Mutating a nanobody against a plasmid stabilization protein

The target is a plasmid stabilization protein from the Bacteroidota/Chlorobiota group.

Target sequence: MTYEISFSKKAKKELFALPTQTIERIVSAIGDLAENPRPRGCKKLEASETYRIAVGDYRIIYDIADKIRIVTIIKIGHRKEVYRS

Starting nanobody, numbered sequentially along the chain: QVQLVESGGGLVQAGGSLRLSCAASGRIDSLIFEAWFRRAPGKEREFVAAIFGIGGFTYYTDSVKGRFTISRDHAKNTVSLQMNSLRPEDTAVYYCAAYDIDKFFAKATTSWGQGTRVTVSA

Predicted complex (target, then binder):
């Protein structure tokens, strides 16, 4: 059963501030989370269900709610900046 | 696979309006978002507007905010871009894109239309 993909308000802004080529690569990786929210190479960031995946120099921070089968994209940013608030 | 066909382009004077439509045919299993991009002569394709599958939230590039409105008619399987207060710098080929999750192949897919030309004269 597939997960639904949701975006935080911040992640929407961050996504569309990127170059068009980068948007396409990131959305492809995000879309794949619907079938496998814990792909090979993902990293769990906390004791909670918060994860990150890498797409080139960019990082996608997301939460997984397995009970309701929703993946929420929290932040998208360059690896040097994405962990800063 | 989804096939997208844009329509509604044309020649219009500055300050005028056009409404672009994007008709989707085929299967859309789990839509992430649909978007409009544009490409002016000699330039790279740039983002214009998006409408998300869940919640219908919209997002616009700064240069079109307040002038363009993206909307989706689920019954007709169409996405529209209402363009008001057009300026010569809006002249471009406008492309519709759908970012979808294909449940059969378990992967994200992107579909593009062939584009519709918009020319805004001074």

All structures and binding outcomes here are computed predictions, and none is a laboratory measurement.

Q: What does F33H, in the binder's CDR1, do to the starting design?

A: It causes a large predicted loss. F33 rests against target F16 and V27, whereas the histidine candidate cannot be placed reliably on the target. A smaller, polar ring probably suits these hydrophobic neighbors poorly.

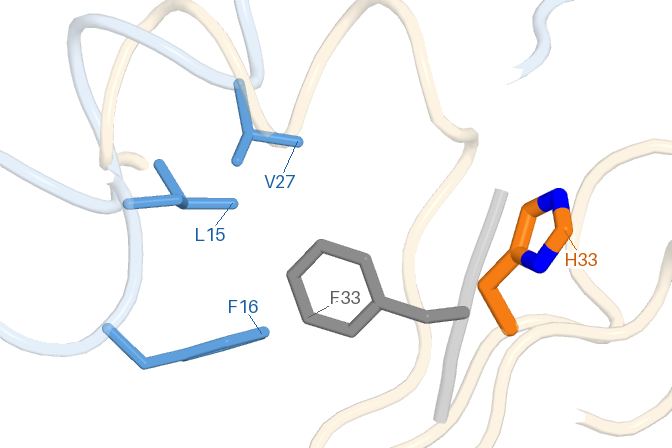
F33H overlaid on the parent's pose near target L15, F16 and V27, with the old side chain gray, the new one orange and target residues blue. Throughout, dashed lines are the polar contacts of just the one model drawn; a bond that most other predictions lack is treated as absent in the text.

Q: How does A50M in CDR2 fare?

A: Predicted affinity is far lower. The binder's small A50 touches target F16, and with methionine no dependable binding pose emerges. There may be room here for little more than a methyl group.

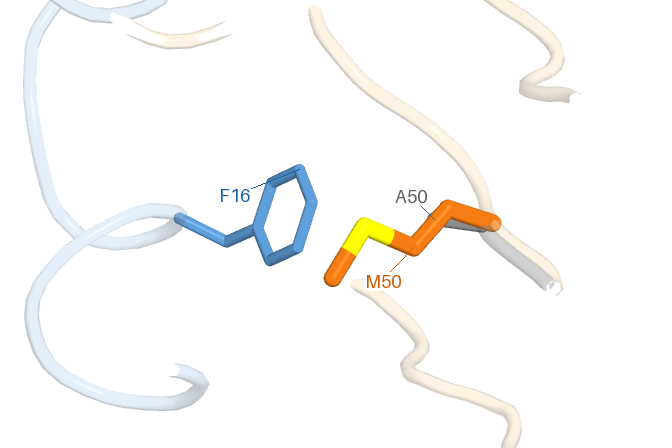
A50M overlaid on the parent's pose, beside target F16.

Q: What follows from Y99H in CDR3?

A: The calculation disfavors it. The parent's tyrosine lies against target E24 and V27. The candidate's placement is uncertain, so its contacts cannot be read, but histidine may cover too little of this helix.

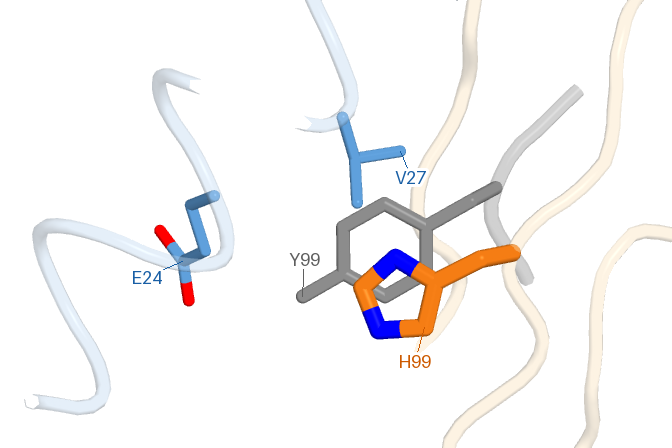
Y99H with target E24 and V27.

Q: How does I32P in CDR1 compare with the parent?

A: It comes out behind in the prediction. I32 contacts target F7, while the proline candidate has no trustworthy pose. Proline removes a branched hydrophobic side chain and restricts the backbone, and either effect could matter.

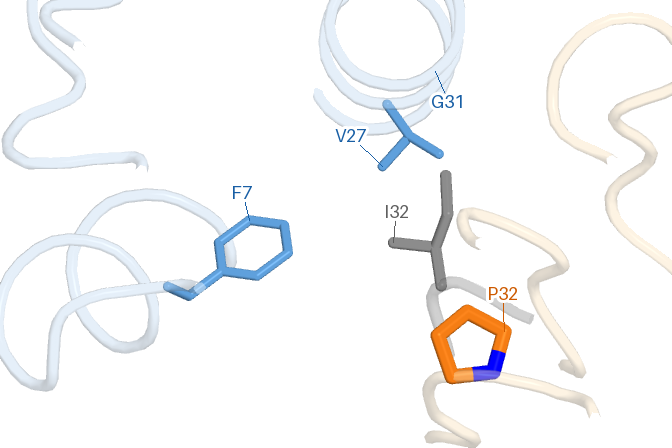
I32P with target F7, V27 and G31.

Q: What happens when F52Y adds a hydroxyl in CDR2?

A: The result is a large predicted loss, and the starting design remains the parent. F52 sits among target F7, K12 and F16, but the tyrosine candidate yields no reliable complex. A hydroxyl is plausibly costly to bury between two aromatic rings and a lysine's hydrocarbon stem.

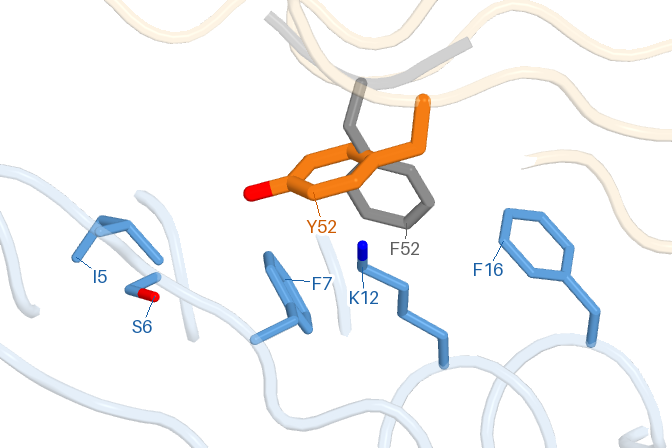
F52Y with nearby target residues, including F7, K12 and F16.

Q: What is the effect of F57D, also in CDR2?

A: It brings a predicted gain, and this candidate becomes the parent. Phenylalanine leans on target K12, whereas aspartate forms a salt bridge with it. Pairing with the lysine's positive charge appears to be worth more here than covering it with a ring.

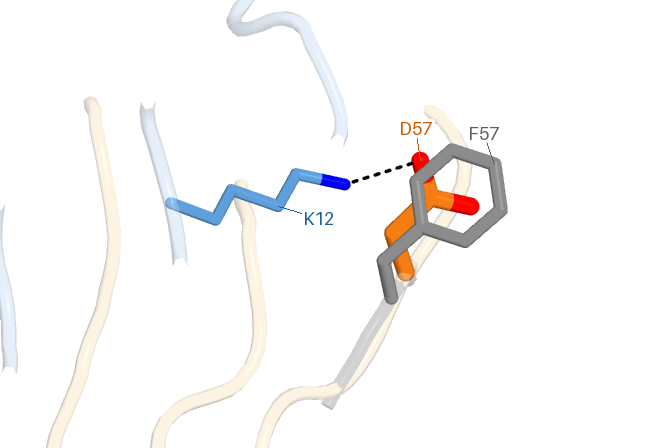
F57D with target K12.

Q: How does the new parent respond to I32F in CDR1?

A: Predicted affinity is lower, so isoleucine stays. Phenylalanine keeps the contact with target F7 and also reaches target I5, but binder A108 loses its contact with target S28. The bulkier ring may shift how the binder sits, trading fit elsewhere for local packing.

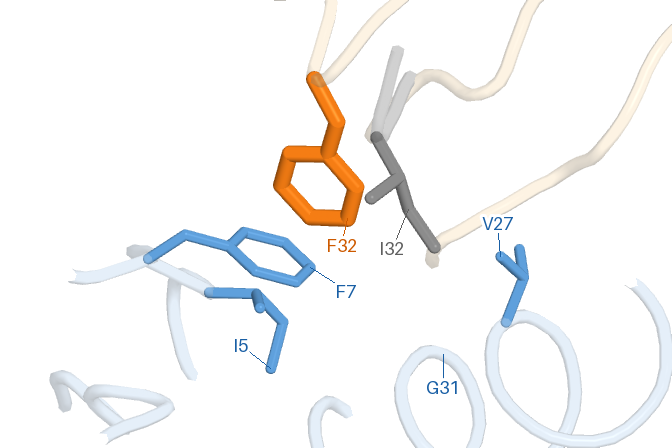
I32F with target I5, F7, V27 and G31.

Q: What does Y99W do in CDR3?

A: It is favored by the calculation and is carried forward with F57D. Tryptophan meets target E24 and V27 just as tyrosine does, and binder I54 gains a contact with target I5. The broader ring probably covers the same patch more fully, which would also fit the predicted loss with the smaller histidine.

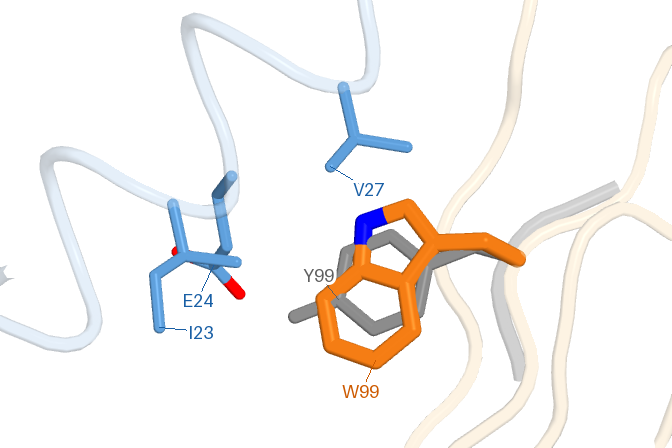
Y99W with target I23, E24 and V27.

Q: How does tryptophan fare in CDR2, as F52W?

A: This candidate falls far behind in the prediction. W52 retains phenylalanine's contacts with target F7, K12 and F16 and adds L15. Elsewhere, binder W99 picks up target F7 and I30, and binder I101 reaches target I5. However, W99 leaves target E24, and binder I54 leaves target E4 and I5. The larger ring seems to force a rearrangement that the new contacts do not repay.

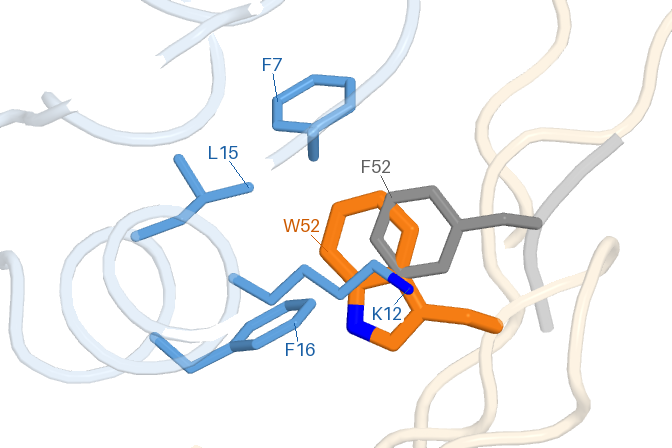
F52W with target F7, K12, L15 and F16.

Q: What comes of removing a CDR3 methyl group with A108G?

A: Predicted affinity is much lower. A108 sits against target S28, while glycine makes no lasting contact. Binder I54 also loses target I5, and binder A106 loses target E35. Alanine may both fill a small space and steady a loop that glycine leaves too flexible.

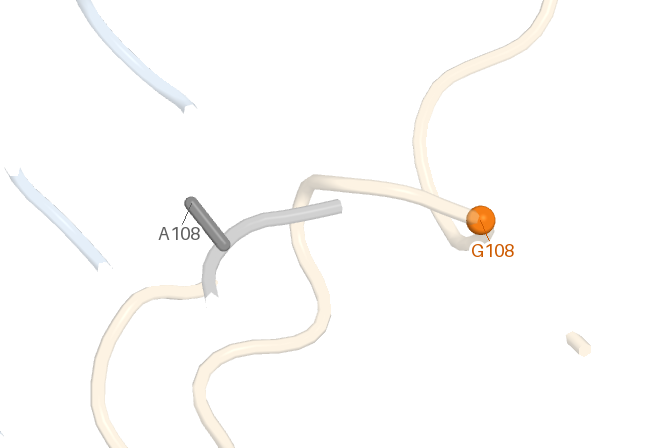
A108G with the parent overlaid on the candidate's pose and no target residue close enough to draw.

Q: How does T110H in CDR3 compare with the parent?

A: It comes out ahead in the prediction and joins F57D and Y99W in the parent. Threonine only grazes target E24, whereas histidine lies against it and forms a hydrogen bond. The longer reach to the carboxylate likely explains the gain, which comes even though binder I101 loses its contact with target G31.

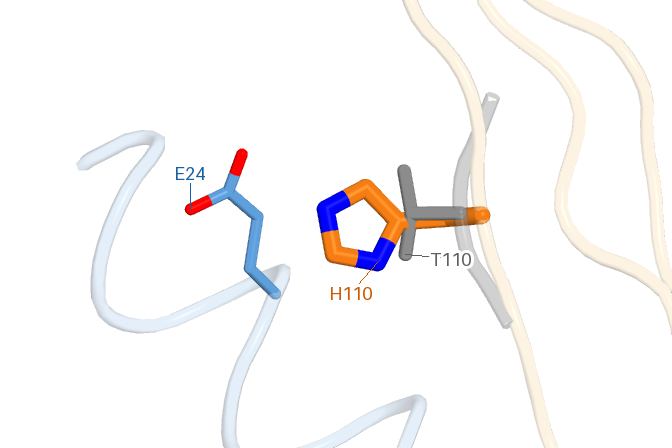
T110H with target E24.

Q: What does Y59H change in CDR2?

A: Predicted affinity is about the same, and the parent keeps tyrosine. Both rings contact target K12, K13 and F16, suggesting that the smaller one covers this surface adequately.

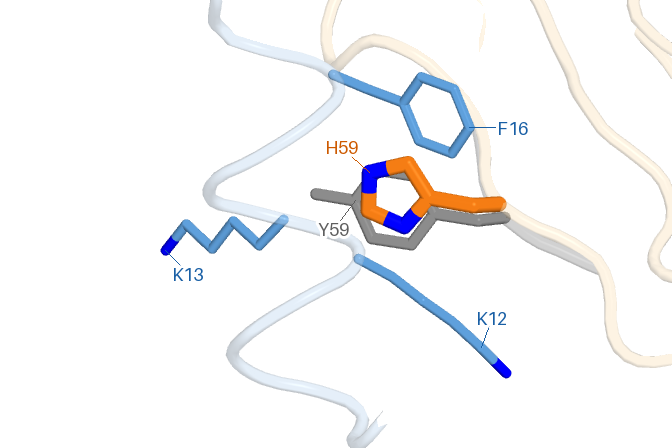
Y59H with target K12, K13 and F16.

Q: What is the outcome of F52S in CDR2?

A: The calculation strongly disfavors it. Serine holds none of phenylalanine's contacts with target F7, K12 and F16, and binder F33 trades target V27 for F7. The small polar side chain probably leaves a hydrophobic gap that its neighbors cannot fill.

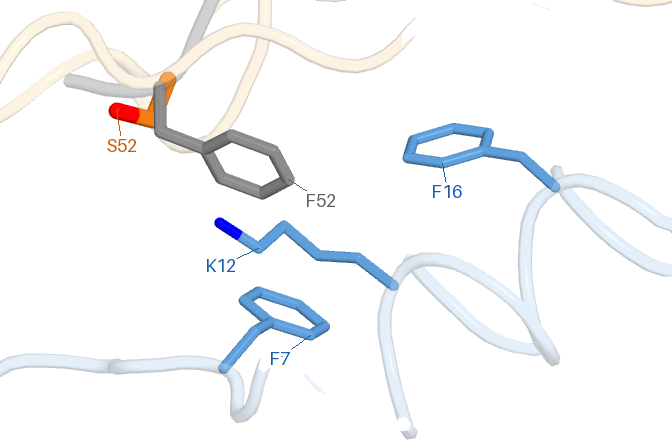
F52S with target F7, K12 and F16.

Q: How does the CDR2 mutation Y59Q fare?

A: It is roughly level with the parent in the prediction and is not kept. Glutamine touches target K12, K13 and F16 as tyrosine does, so an aromatic ring appears unnecessary here.

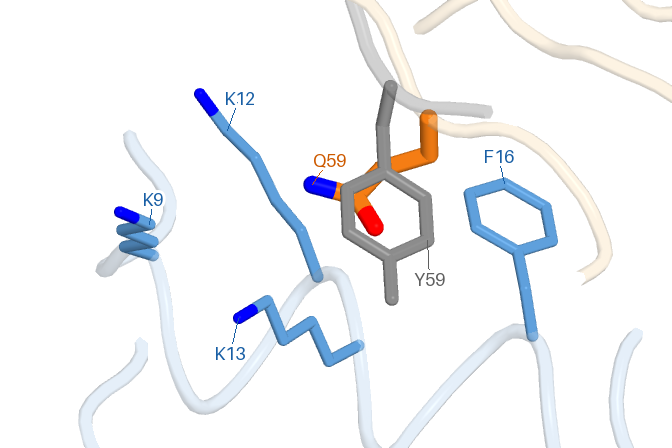
Y59Q with target K9, K12, K13 and F16.

Q: What does F52Y do now that the parent carries F57D, Y99W and T110H?

A: It again gives a large predicted loss. This time tyrosine keeps the contacts with target F7, K12 and F16 and hydrogen bonds to the K12 backbone. Binder D57 gains packing against that lysine, but binder H110 loses its hydrogen bond to target E24. The new bond may not offset the cost of burying the hydroxyl and adjusting the interface around it.

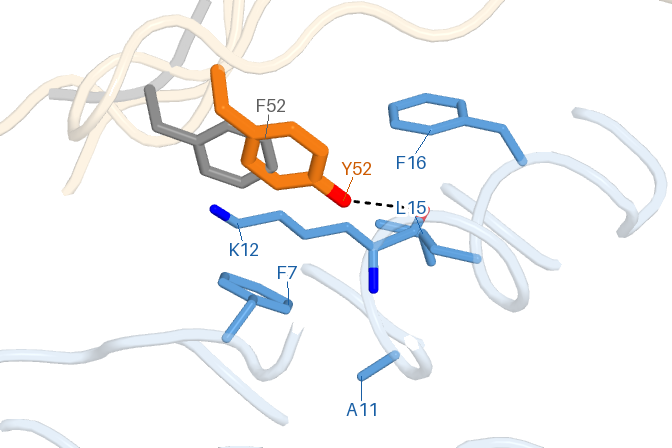
F52Y with target F7, A11, K12, L15 and F16.

Q: What results from A106G in CDR3?

A: The prediction is essentially unchanged, and alanine stays. A106 rests on target E35, which glycine only brushes. That contact seems to contribute little, in contrast to the role of alanine at binder position 108.

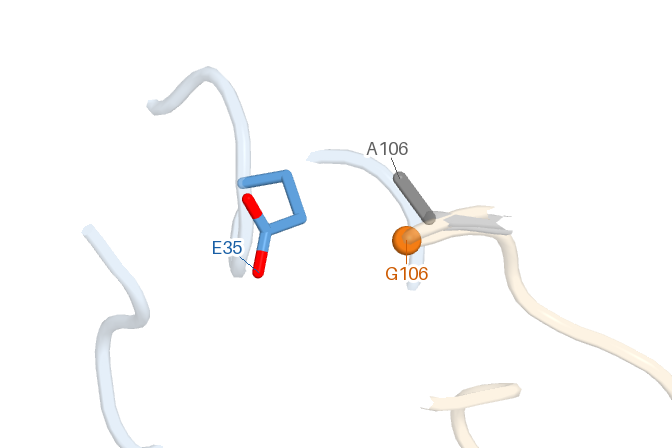
A106G with target E35.

Q: What happens when Y59E places a negative charge in CDR2?

A: There is no clear predicted gain or loss, so the parent stands. Glutamate keeps tyrosine's contacts with target K12 and F16 but loses K13. Unlike binder D57, it forms no modelled salt bridge, so nearby lysines alone do not guarantee a benefit from an acidic residue.

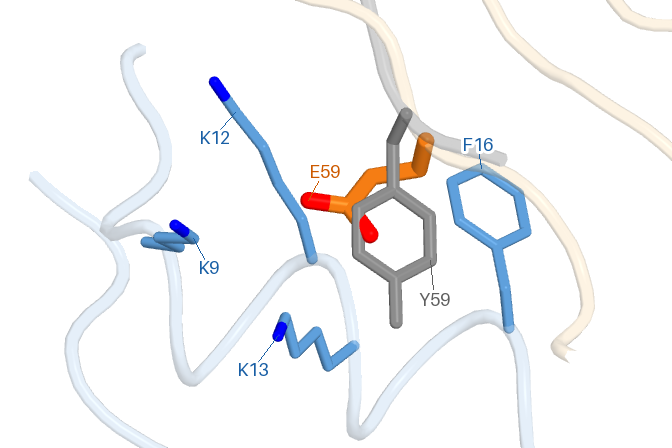
Y59E with target K9, K12, K13 and F16.

The best design overall carries F57D, Y99W and T110H. Its predicted affinity is far higher than that of the starting design, and its interface is modelled with confidence.

Final sequence: QVQLVESGGGLVQAGGSLRLSCAASGRIDSLIFEAWFRRAPGKEREFVAAIFGIGGDTYYTDSVKGRFTISRDHAKNTVSLQMNSLRPEDTAVYYCAAWDIDKFFAKATHSWGQGTRVTVSA

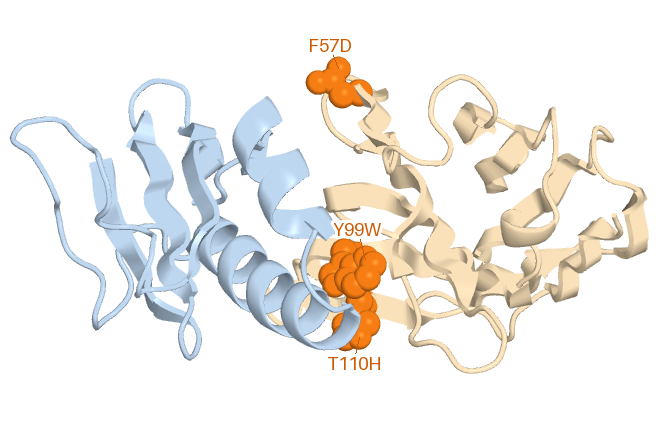
The whole final complex, with the target pale blue, the binder pale orange and the side chains from F57D, Y99W and T110H as orange spheres.

Against this target, the predictions favor a closely fitted hydrophobic center around target F7, F16 and V27. On the binder, that means phenylalanine at 33 and 52, isoleucine at 32 and a small alanine at 50. Along the target helix bearing E24, V27 and S28, they favor a broad tryptophan at binder position 99 and alanine at 108. Binder framework residues F37, R45, F47 and W112 also contact the target, though no candidate tests them.

Around that center, the calculation favors direct partners for the target's charges: aspartate at binder position 57 for target K12, and histidine at 110 for target E24. Binder position 59 accepts histidine, glutamine or glutamate with little predicted change, and 106 accepts glycine.

The binder changes to avoid, according to the predictions, are histidine at 33 or 99, methionine at 50, proline or phenylalanine at 32, and glycine at 108. Position 52 is especially demanding, since a larger ring, an added hydroxyl and a small polar side chain each bring a large predicted loss, even when they create new contacts.